A two-helix minibinder against the gliding motility lipoprotein GldH

The target is GldH, a gliding motility lipoprotein from Bacteroidota; the sequence used may be one domain of it. Everything reported here, structures and binding effects alike, is computed, and nothing has been measured.

Target sequence: MIGKKEKNMQNKLAVIFLIFSMSCNPDILYIDYNSIAGAWHKDSVQNFNFELNKNEKTRYSSFINLRINEDYIFNNIFLIVTIKDSINIVTIDTIEHKLADKYGNFLGRKRINIVDNSLLHEENISLDNKKKYFVSIEHAMRAINKVGGLELLEGVVDVGFKIEIAK

Starting design, 72 residues: NEEQETKAEKRLERYRQLFREFRPIFKQLRKESQEAKANGDDEKFKQVQEKFIDAFKEFKRIFAQLEQEAQQ

Modelled complex:
């Protein structure tokens, strides 16, 4: 009688543990965010660095994560992304991403007071294990206002970079 | 007014064109860099690194030119 009740509790805990384990995303190898104090200045380059620790060479996908609030007034964002190792350029990318539809509705995942955008940067990147990489992300929204340049981009709360195993 | 809105739309389209033009250039350079590395072709790898630098300088030059025109 007692052993049967303990077995049922152990089975329920095992199922709960499996659910939590399955909700983890083991394909995310790196994710980090820089908080933006106030507005994101055009010269305030967001930097990340990471090292991958995998046993075998795999292909990766990279994402730029933007958390924006209601102060963000544009439907898009222009970004310049650079990845280097300690010596060489891995890639440079000039990107335009849509953040809202033509009616101004944000396309990202809505949270309390924030919209979370995971923007595809590159698919199928080949990166070496145990090599240190450096990422630079800057916005290029400078020339949207025709009367005094827009150097400060309002409404960006966090800028993040994510590496996943490519599917 | 309509004229000012049209100028702003043309300016945005020029920036969009610039980003759209250079994105495949950088993607091709990344591909060439990866191939040179895989083949052990150090001379080709070095040439592609210089092409990255040169392409980015050209992108920045055009971007700065568009920004300057917007302020005139």
């Amino acid at each position: 009688m007692i052993g049967k009740k303990e077995k049922n509790m152990q089975n329920k805990l095992a199922v709960i543990f499996l659910i939590f384990s399955m909700s983890c995303n083991p394909d995310i190898l790196y994710i980090d965010y820089n908080s933006i104090a106030g507005a994101w200045h055009k010269d305030s380059v967001q930097n990340f660095n990471f090292e991958l620790n995998k046993n075998e060479k795999t292909r990766y996908s990279s994402f730029i994560n933007l958390r924006i609030n209601e102060d963000y007034i544009f439907n898009n964002i222009f970004l310049i992304v650079t990845i280097k190792d300690s010596i060489n350029i891995v890639t440079i990318d000039t990107i335009e991403h849509k953040l809202a539809d033509k009616y101004g509705n944000f396309l990202g995942r809505k949270r309390i007071n924030i919209v979370d955008n995971s923007l595809l940067h590159e698919e199928n990147i080949s990166l070496d294990n145990k090599k240190k990489y450096f990422v630079s992300i800057e916005h290029a929204m400078r020339a949207i206002n025709k009367v005094g340049g827009l150097e400060l981009l309002e409404g960006v709360v966090d800028v993040g970079f994510k590496i996943e195993i490519a599917k | 007014n309509e004229e000012q809105e049209t100028k702003a739309e043309k300016r945005l389209e020029r920036y969009r064109q610039l980003f759209r033009e250079f994105r495949p250039i950088f993607k091709q350079l990344r591909k060439e860099s990866q191939e040179a590395k895989a083949n052990g072709d150090d001379e080709k790898f070095k040439q592609v690194q210089e092409k990255f630098i040169d392409a980015f300088k050209e992108f920045k030059r055009i971007f700065a030119q568009l920004e300057q025109e917007a302020q005139q």

The starting design, the first baseline, lays two helices against the target. Helix 1 places Phe19 at the centre of a greasy patch made by the target's Phe78, Ile80, Thr94, Ile95 and Ala140, and the backbone of Phe19 also hydrogen-bonds to Thr94. Leu12 and Arg16 sit nearby on Phe78, with Arg16 forming a salt bridge to the target's Glu96. Further along, Phe26 covers Ile92 and Thr94, Arg30 pairs with Glu122, and Lys37 pairs with Asp128. Helix 2 adds a row of phenylalanines: Phe45 on Asn88, Phe52 and Phe56 around Ile92, Phe59 on Ile80 and Thr94, and Phe63 on Ala140 and Arg142. Between them, Gln49 hydrogen-bonds to the backbone of Ile89, and Lys60 pairs with Glu138.

1. We would like to know, if possible, whether the p.Phe45Val/p.Gln49Asn/p.Lys60Glu variant should be considered a downgrade from the baseline. Prediction: Yes, a large downgrade, and the baseline stays as it is. In the baseline, Phe45 covers the target's Asn88, Gln49 contacts Asn88 and Ile89, and Lys60 pairs with Glu138. The model no longer places the variant on the target with confidence, so no new contacts can be read. One likely contributor is Glu60, whose negative charge would face the negative Glu138, but the three mutations are not separated.

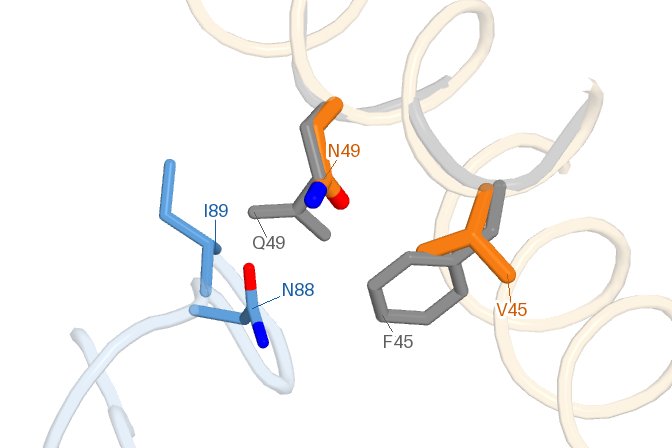
Close-up of p.Gln49Asn and p.Phe45Val laid onto the earlier design's pose, with the old side chains gray, the new ones orange and the target's Asn88 and Ile89 blue. Each close-up shows one of several predicted models, with close polar atoms joined by dashes; only those that persist from model to model count as bonds in the text.

2. Does p.Phe19Val/p.Phe22Trp/p.Gln49Trp improve binding to the target? Prediction: No, it makes binding much worse, and the baseline is kept. Phe19 is the central contact on Phe78, Ile80, Thr94, Ile95 and Ala140; Phe22 only grazes Thr94; Gln49 hydrogen-bonds to the backbone of Ile89. The variant has no trustworthy modelled pose. Valine is smaller than phenylalanine and probably fills the patch less well, though the tryptophans may matter too.

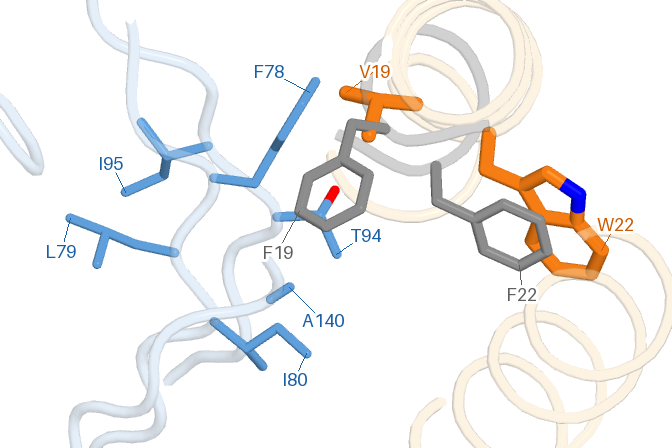
Close-up of p.Phe19Val and p.Phe22Trp laid onto the earlier design's pose, with the target's Phe78, Leu79, Ile80, Thr94, Ile95 and Ala140.

3. Characterise the effect of p.Phe26Leu/p.Gln49His/p.Phe56His on binding to the target. Prediction: Strongly unfavourable: binding suffers, and the baseline is unchanged. Phe26 normally lies on Ile92 and Thr94, and Phe56 on Ile80 and Ile92, while Gln49 holds the edge at Asn88 and Ile89. With all three replaced, the docked arrangement becomes uncertain. Histidine is more polar than phenylalanine, so His56 is presumably a poorer partner for two isoleucines; how the loss divides among the mutations is unknown.

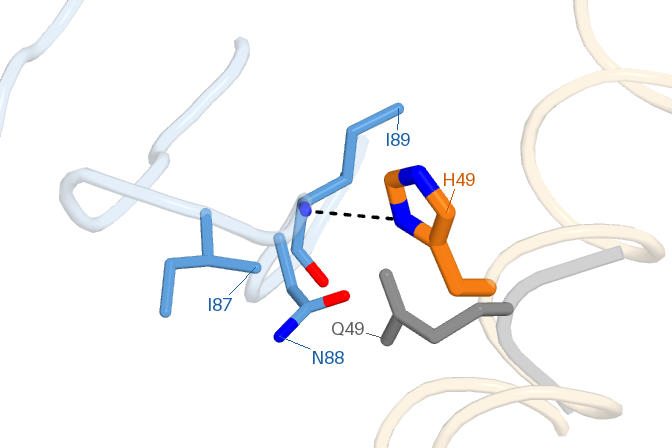
Close-up of p.Gln49His with the target's Ile87, Asn88 and Ile89.

4. Would p.Phe19Thr/p.Lys37Glu/p.Phe52Leu be a step backward for this binder? Prediction: Yes, binding worsens by a wide margin, and the baseline stands. The baseline uses Phe19 on the central patch, Lys37 in a salt bridge with the target's Asp128, and Phe52 across Ile89, Thr91 and Ile92. None of these contacts can be confirmed in the variant, whose placement is unreliable. Glu37 would probably repel Asp128, although it could suit the neighbouring Lys131, and the other two mutations cannot be excluded as causes.

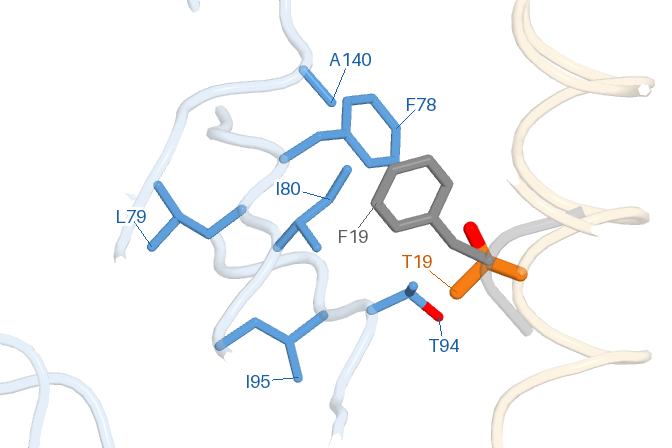
Close-up of p.Phe19Thr with the target's Phe78, Leu79, Ile80, Thr94, Ile95 and Ala140.

5. Does p.Arg11Gln/p.Phe19Leu/p.Gln49Arg weaken the interaction between the binder and the target? Prediction: Yes, it weakens the interaction greatly, and the baseline carries on. Arg11 rests on the target's Ala143, Phe19 fills the central patch, and Gln49 reaches the backbone of Ile89. The variant again lacks a dependable pose. Leu19 stays greasy but lacks the aromatic ring, which may leave it a weaker match for the patch; the trial does not isolate it.

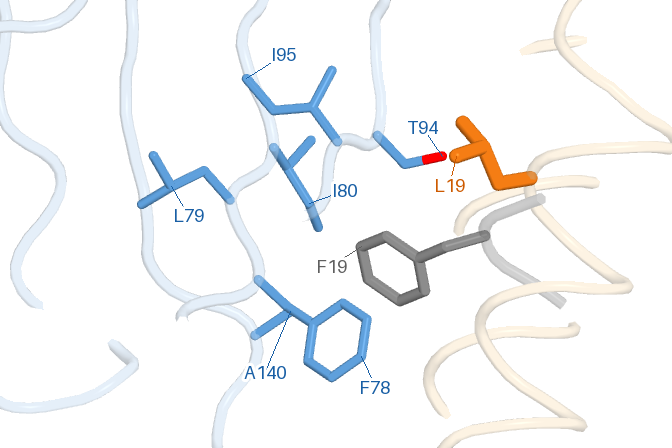
Close-up of p.Phe19Leu with the target's Phe78, Leu79, Ile80, Thr94, Ile95 and Ala140.

6. We would like to know, if possible, whether the p.Arg23Tyr/p.Lys37Tyr/p.Phe63Asn variant should be considered a downgrade from the baseline. Prediction: Yes, a large downgrade, with nothing carried forward. Arg23 contributes a hydrogen bond from its backbone to Thr94, Lys37 a salt bridge with Asp128, and Phe63 a greasy contact with Ala140 and Arg142. The model loses confidence in where the variant sits. Tyr37 has no positive charge to offer Asp128, a plausible part of the loss among three simultaneous mutations.

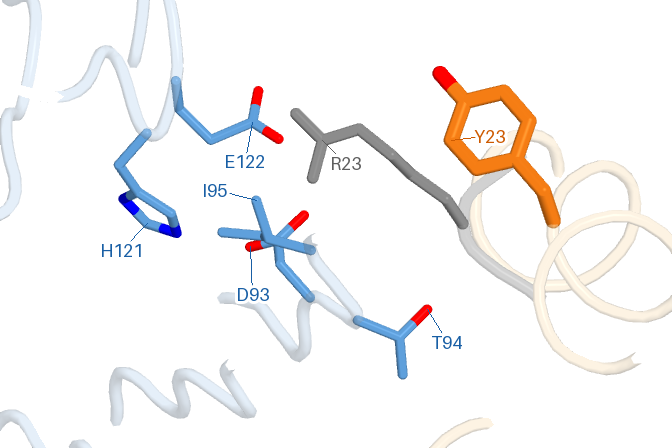
Close-up of p.Arg23Tyr laid onto the earlier design's pose, with the target's Asp93, Thr94, Ile95, His121 and Glu122.

7. Does p.Ser33Lys improve binding to the target? Prediction: No, it makes binding much worse, and Ser33 stays in the baseline. This mutation stands alone, so the computed loss belongs to it. Yet Ser33 has only a marginal contact with the target's Ile89, and the variant yields no reliable pose to compare. The contacts therefore do not explain why the effect is so large.

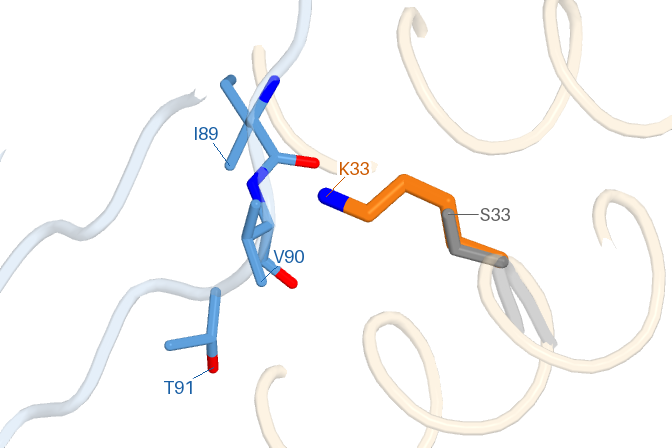
Close-up of p.Ser33Lys laid onto the earlier design's pose, with the target's Ile89, Val90 and Thr91.

8. Characterise the effect of p.Tyr15Leu on binding to the target. Prediction: Favourable: binding improves, and Leu15 enters the baseline. Tyr15 only brushes the target's Phe78, whereas Leu15 settles against Phe78, Ala143 and Ile144. Elsewhere, Phe19 gains Leu79, Phe63 gains Ala143, and Glu67 gains a salt bridge with Lys42. The likely reason is that leucine, lacking tyrosine's polar hydroxyl, suits these greasy neighbours better.

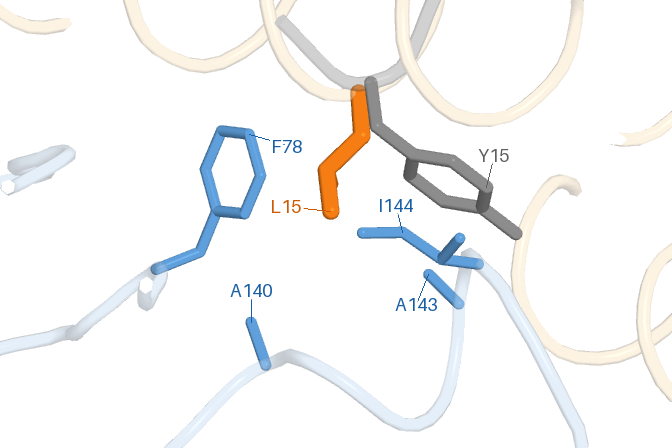
Close-up of p.Tyr15Leu with the target's Phe78, Ala140, Ala143 and Ile144.

9. Would p.Ala8Arg/p.Arg23His/p.Arg30Gln be a step backward for this binder? Prediction: No, a step forward, and all three mutations join the baseline. Ala8 has no steady contact, while Arg8 reaches the target's Ile144. His23 keeps the backbone hydrogen bond to Thr94. Gln30 gives up the salt bridge with Glu122 but gains a hydrogen bond to Thr91. Arg11 also now hydrogen-bonds to the backbone of Ile144, and Leu15 adds Ala140, while Phe19 loses Ile80. The new contacts near Ile144 may help, but no single mutation can claim the gain.

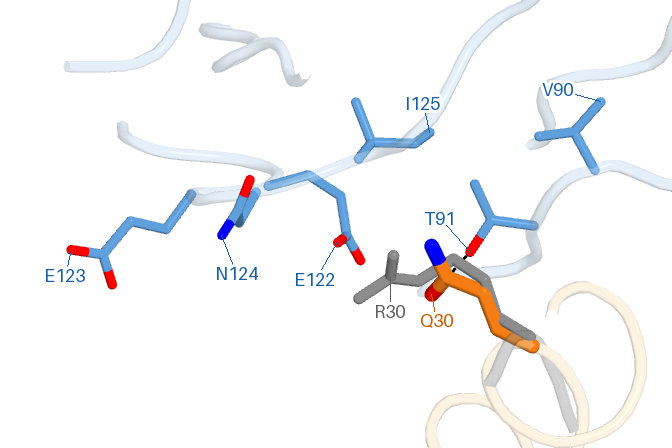
Close-up of p.Arg30Gln with the target's Val90, Thr91, Glu122, Glu123, Asn124 and Ile125.

10. Does p.Phe19Lys/p.Phe59Met/p.Glu67Asp weaken the interaction between the binder and the target? Prediction: Yes, it weakens the interaction severely, and the baseline holds. Phe19 occupies the central patch, Phe59 covers Ile80 and Thr94, and Glu67 forms salt bridges with the target's Lys42 and Arg142. No convincing pose survives the changes. Lys19 would bring a positive charge to a mostly greasy patch, a probable but unproven cause beside the other two mutations.

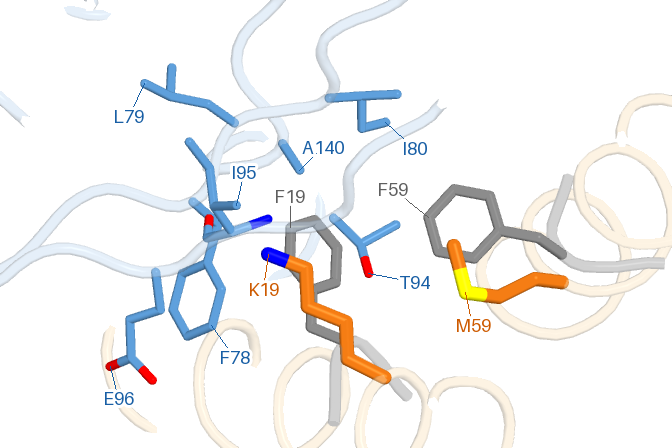
Close-up of p.Phe19Lys and p.Phe59Met laid onto the earlier design's pose, with the target's Phe78, Leu79, Ile80, Thr94, Ile95, Glu96 and Ala140.

11. We would like to know, if possible, whether the p.Leu12Ala/p.Lys37Leu/p.Phe59Asp variant should be considered a downgrade from the baseline. Prediction: Yes, a large downgrade, so the baseline is retained. Leu12 lies on Phe78 and Ile144, Lys37 pairs with Asp128, and Phe59 contacts Ile80 and Thr94. The variant's position on the target cannot be modelled with confidence. Asp59 would set a negative charge beside Ile80, which is probably unfavourable, but Ala12 and Leu37 also remove baseline features.

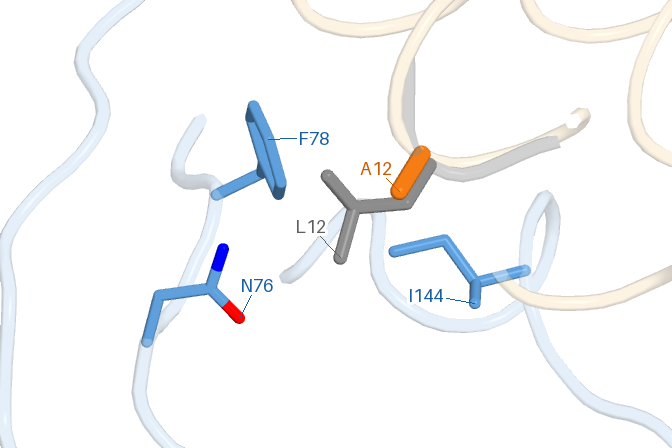
Close-up of p.Leu12Ala laid onto the earlier design's pose, with the target's Asn76, Phe78 and Ile144.

12. Does p.Phe59Leu/p.Phe63Leu/p.Gln71Ala improve binding to the target? Prediction: Yes, and all three mutations enter the baseline. Leu59 keeps the contacts with Ile80 and Thr94. Leu63 keeps Ala140 but leaves Arg142 and Ala143, and Ala71 gives up Lys146. Around them, Phe19 regains Ile80 and Lys60 gains a salt bridge with Glu138, while Arg8 loses Ile144 and Glu67 loses its salt bridge with Arg142. Smaller greasy side chains seem to be tolerated at 59 and 63, but the mixed contacts do not show which mutation helps.

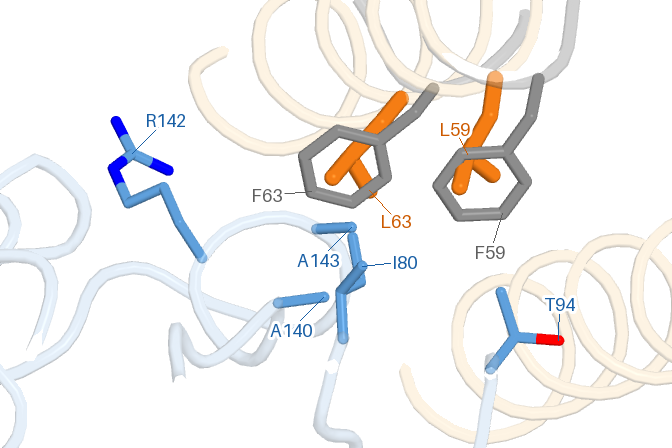
Close-up of p.Phe63Leu and p.Phe59Leu with the target's Ile80, Thr94, Ala140, Arg142 and Ala143.

13. Characterise the effect of p.Arg11Ile/p.Gln30Arg/p.Lys60Arg on binding to the target. Prediction: Neutral: binding is essentially unaltered, and the baseline remains. Ile11 loses the hydrogen bond to the backbone of Ile144 but touches both Ala143 and Ile144. Arg30 recovers the salt bridge with Glu122 in place of the hydrogen bond to Thr91. Arg60 keeps the salt bridge with Glu138, as expected when one positive side chain replaces another. Contacts are gained near Val147 and lost around Leu15, so the changes may roughly cancel.

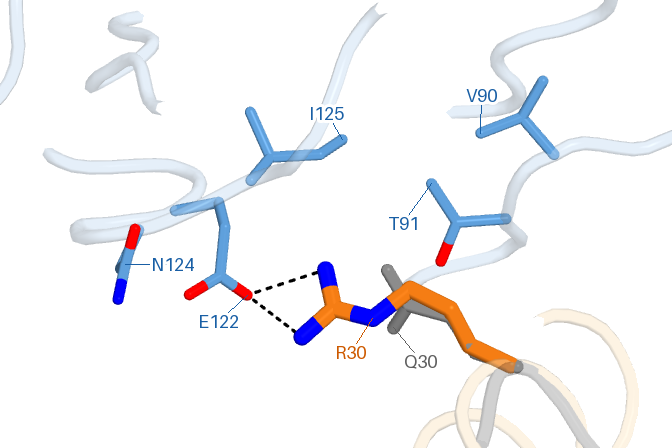
Close-up of p.Gln30Arg with the target's Val90, Thr91, Glu122, Asn124 and Ile125.

14. Would p.Phe19Leu/p.Lys60Val/p.Ala71Met be a step backward for this binder? Prediction: Yes, binding worsens sharply, and the baseline is untouched. Phe19 touches six target residues in the baseline, Lys60 pairs with Glu138, and Ala71 barely meets Arg142. The variant has no credible pose. Val60 cannot form a salt bridge, which may contribute, but the blame cannot be divided among the three.

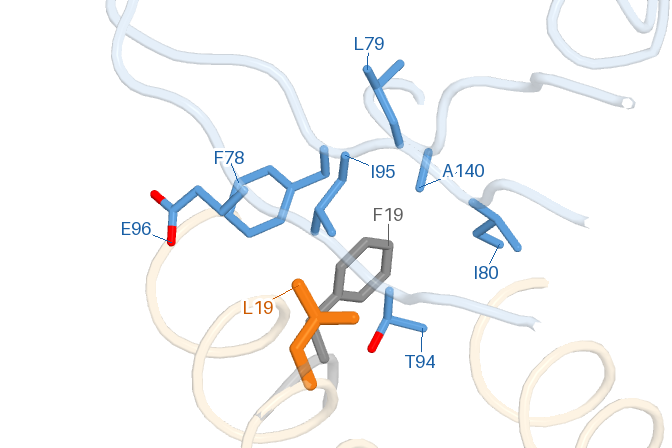
Close-up of p.Phe19Leu laid onto the earlier design's pose, with the target's Phe78, Leu79, Ile80, Thr94, Ile95, Glu96 and Ala140.

15. Does p.Arg11Ile weaken the interaction between the binder and the target? Prediction: No, the interaction is essentially unaffected, and Arg11 stays in the baseline. Here the mutation is alone. Ile11 trades the hydrogen bond to the backbone of Ile144 for greasy contact with Ala143 and Ile144. Lys7 and Arg8 gain Val147, while Leu15 loses Ala140 and Ala143. The polar and greasy options appear to be about equally good here.

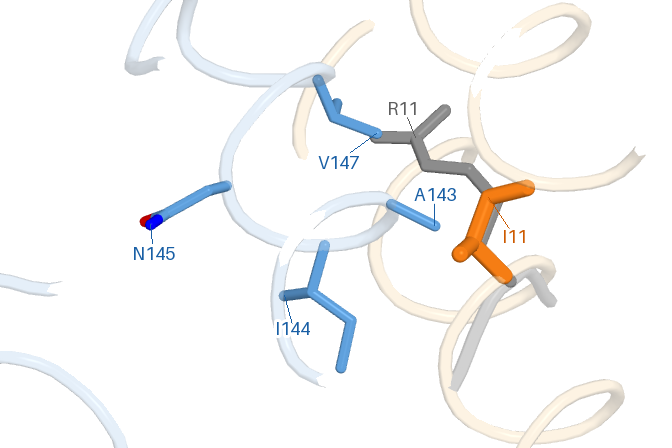
Close-up of p.Arg11Ile with the target's Ala143, Ile144, Asn145 and Val147.

16. We would like to know, if possible, whether the p.Phe19Gln variant should be considered a downgrade from the baseline. Prediction: Yes, a clear downgrade, and Phe19 is kept. This mutation is also alone. Gln19 hydrogen-bonds through its side chain to the backbone of Thr94, but it loses Phe78, Leu79, Ile80, Ile95 and Ala140. A polar side chain is probably a poor substitute for an aromatic one on this greasy patch.

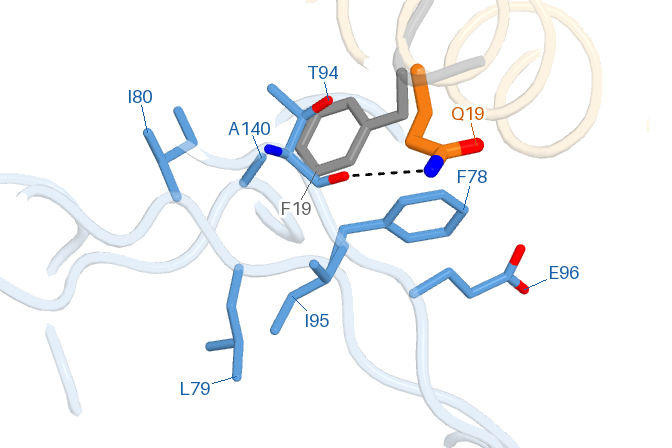
Close-up of p.Phe19Gln with the target's Phe78, Leu79, Ile80, Thr94, Ile95, Glu96 and Ala140.

The overall best is the variant from paragraph 12. It carries p.Ala8Arg, p.Tyr15Leu, p.Arg23His, p.Arg30Gln, p.Phe59Leu, p.Phe63Leu and p.Gln71Ala, and is predicted to bind far better than the starting design.

Final design: NEEQETKREKRLERLRQLFREFHPIFKQLQKESQEAKANGDDEKFKQVQEKFIDAFKELKRILAQLEQEAAQ

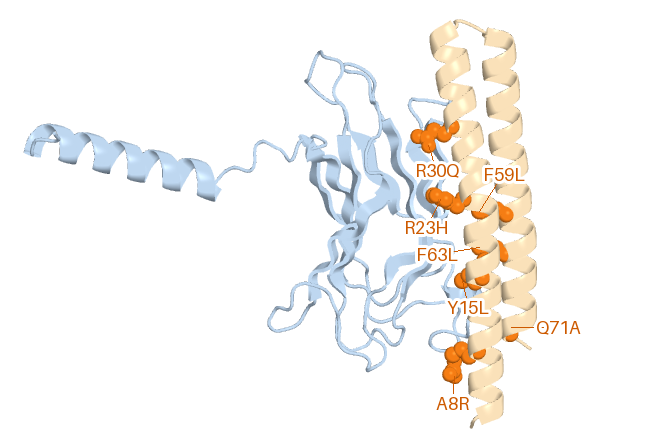
The whole final complex, with the target pale blue, the binder pale orange and the side chains that differ from the start shown as orange spheres.

What does this target want from a binder? The predictions favor a large aromatic side chain at position 19, set on Phe78, Leu79, Ile80, Thr94, Ile95 and Ala140. Glutamine there is worse on its own, and valine, threonine, leucine and lysine all appear in failing combinations. Beside it, position 15 favors leucine over tyrosine, the clearest single improvement. Positions 59 and 63 accept leucine as well as phenylalanine, whereas aspartate or methionine at 59 and asparagine at 63 occur only in losing groups.

At the rim, the predictions favor a positive charge at 60, facing Glu138, where lysine and arginine both serve. Lysine at 37, facing Asp128, is also worth keeping, since every variant that replaces it fares far worse, though never alone. The same caution applies to Gln49, which meets the backbone of Ile89: asparagine, tryptophan, histidine and arginine all fail there in company. Position 11 is more forgiving, with arginine and isoleucine about equal, and position 30 works with glutamine or arginine. Lysine at 33 is best avoided, even though the contacts do not say why.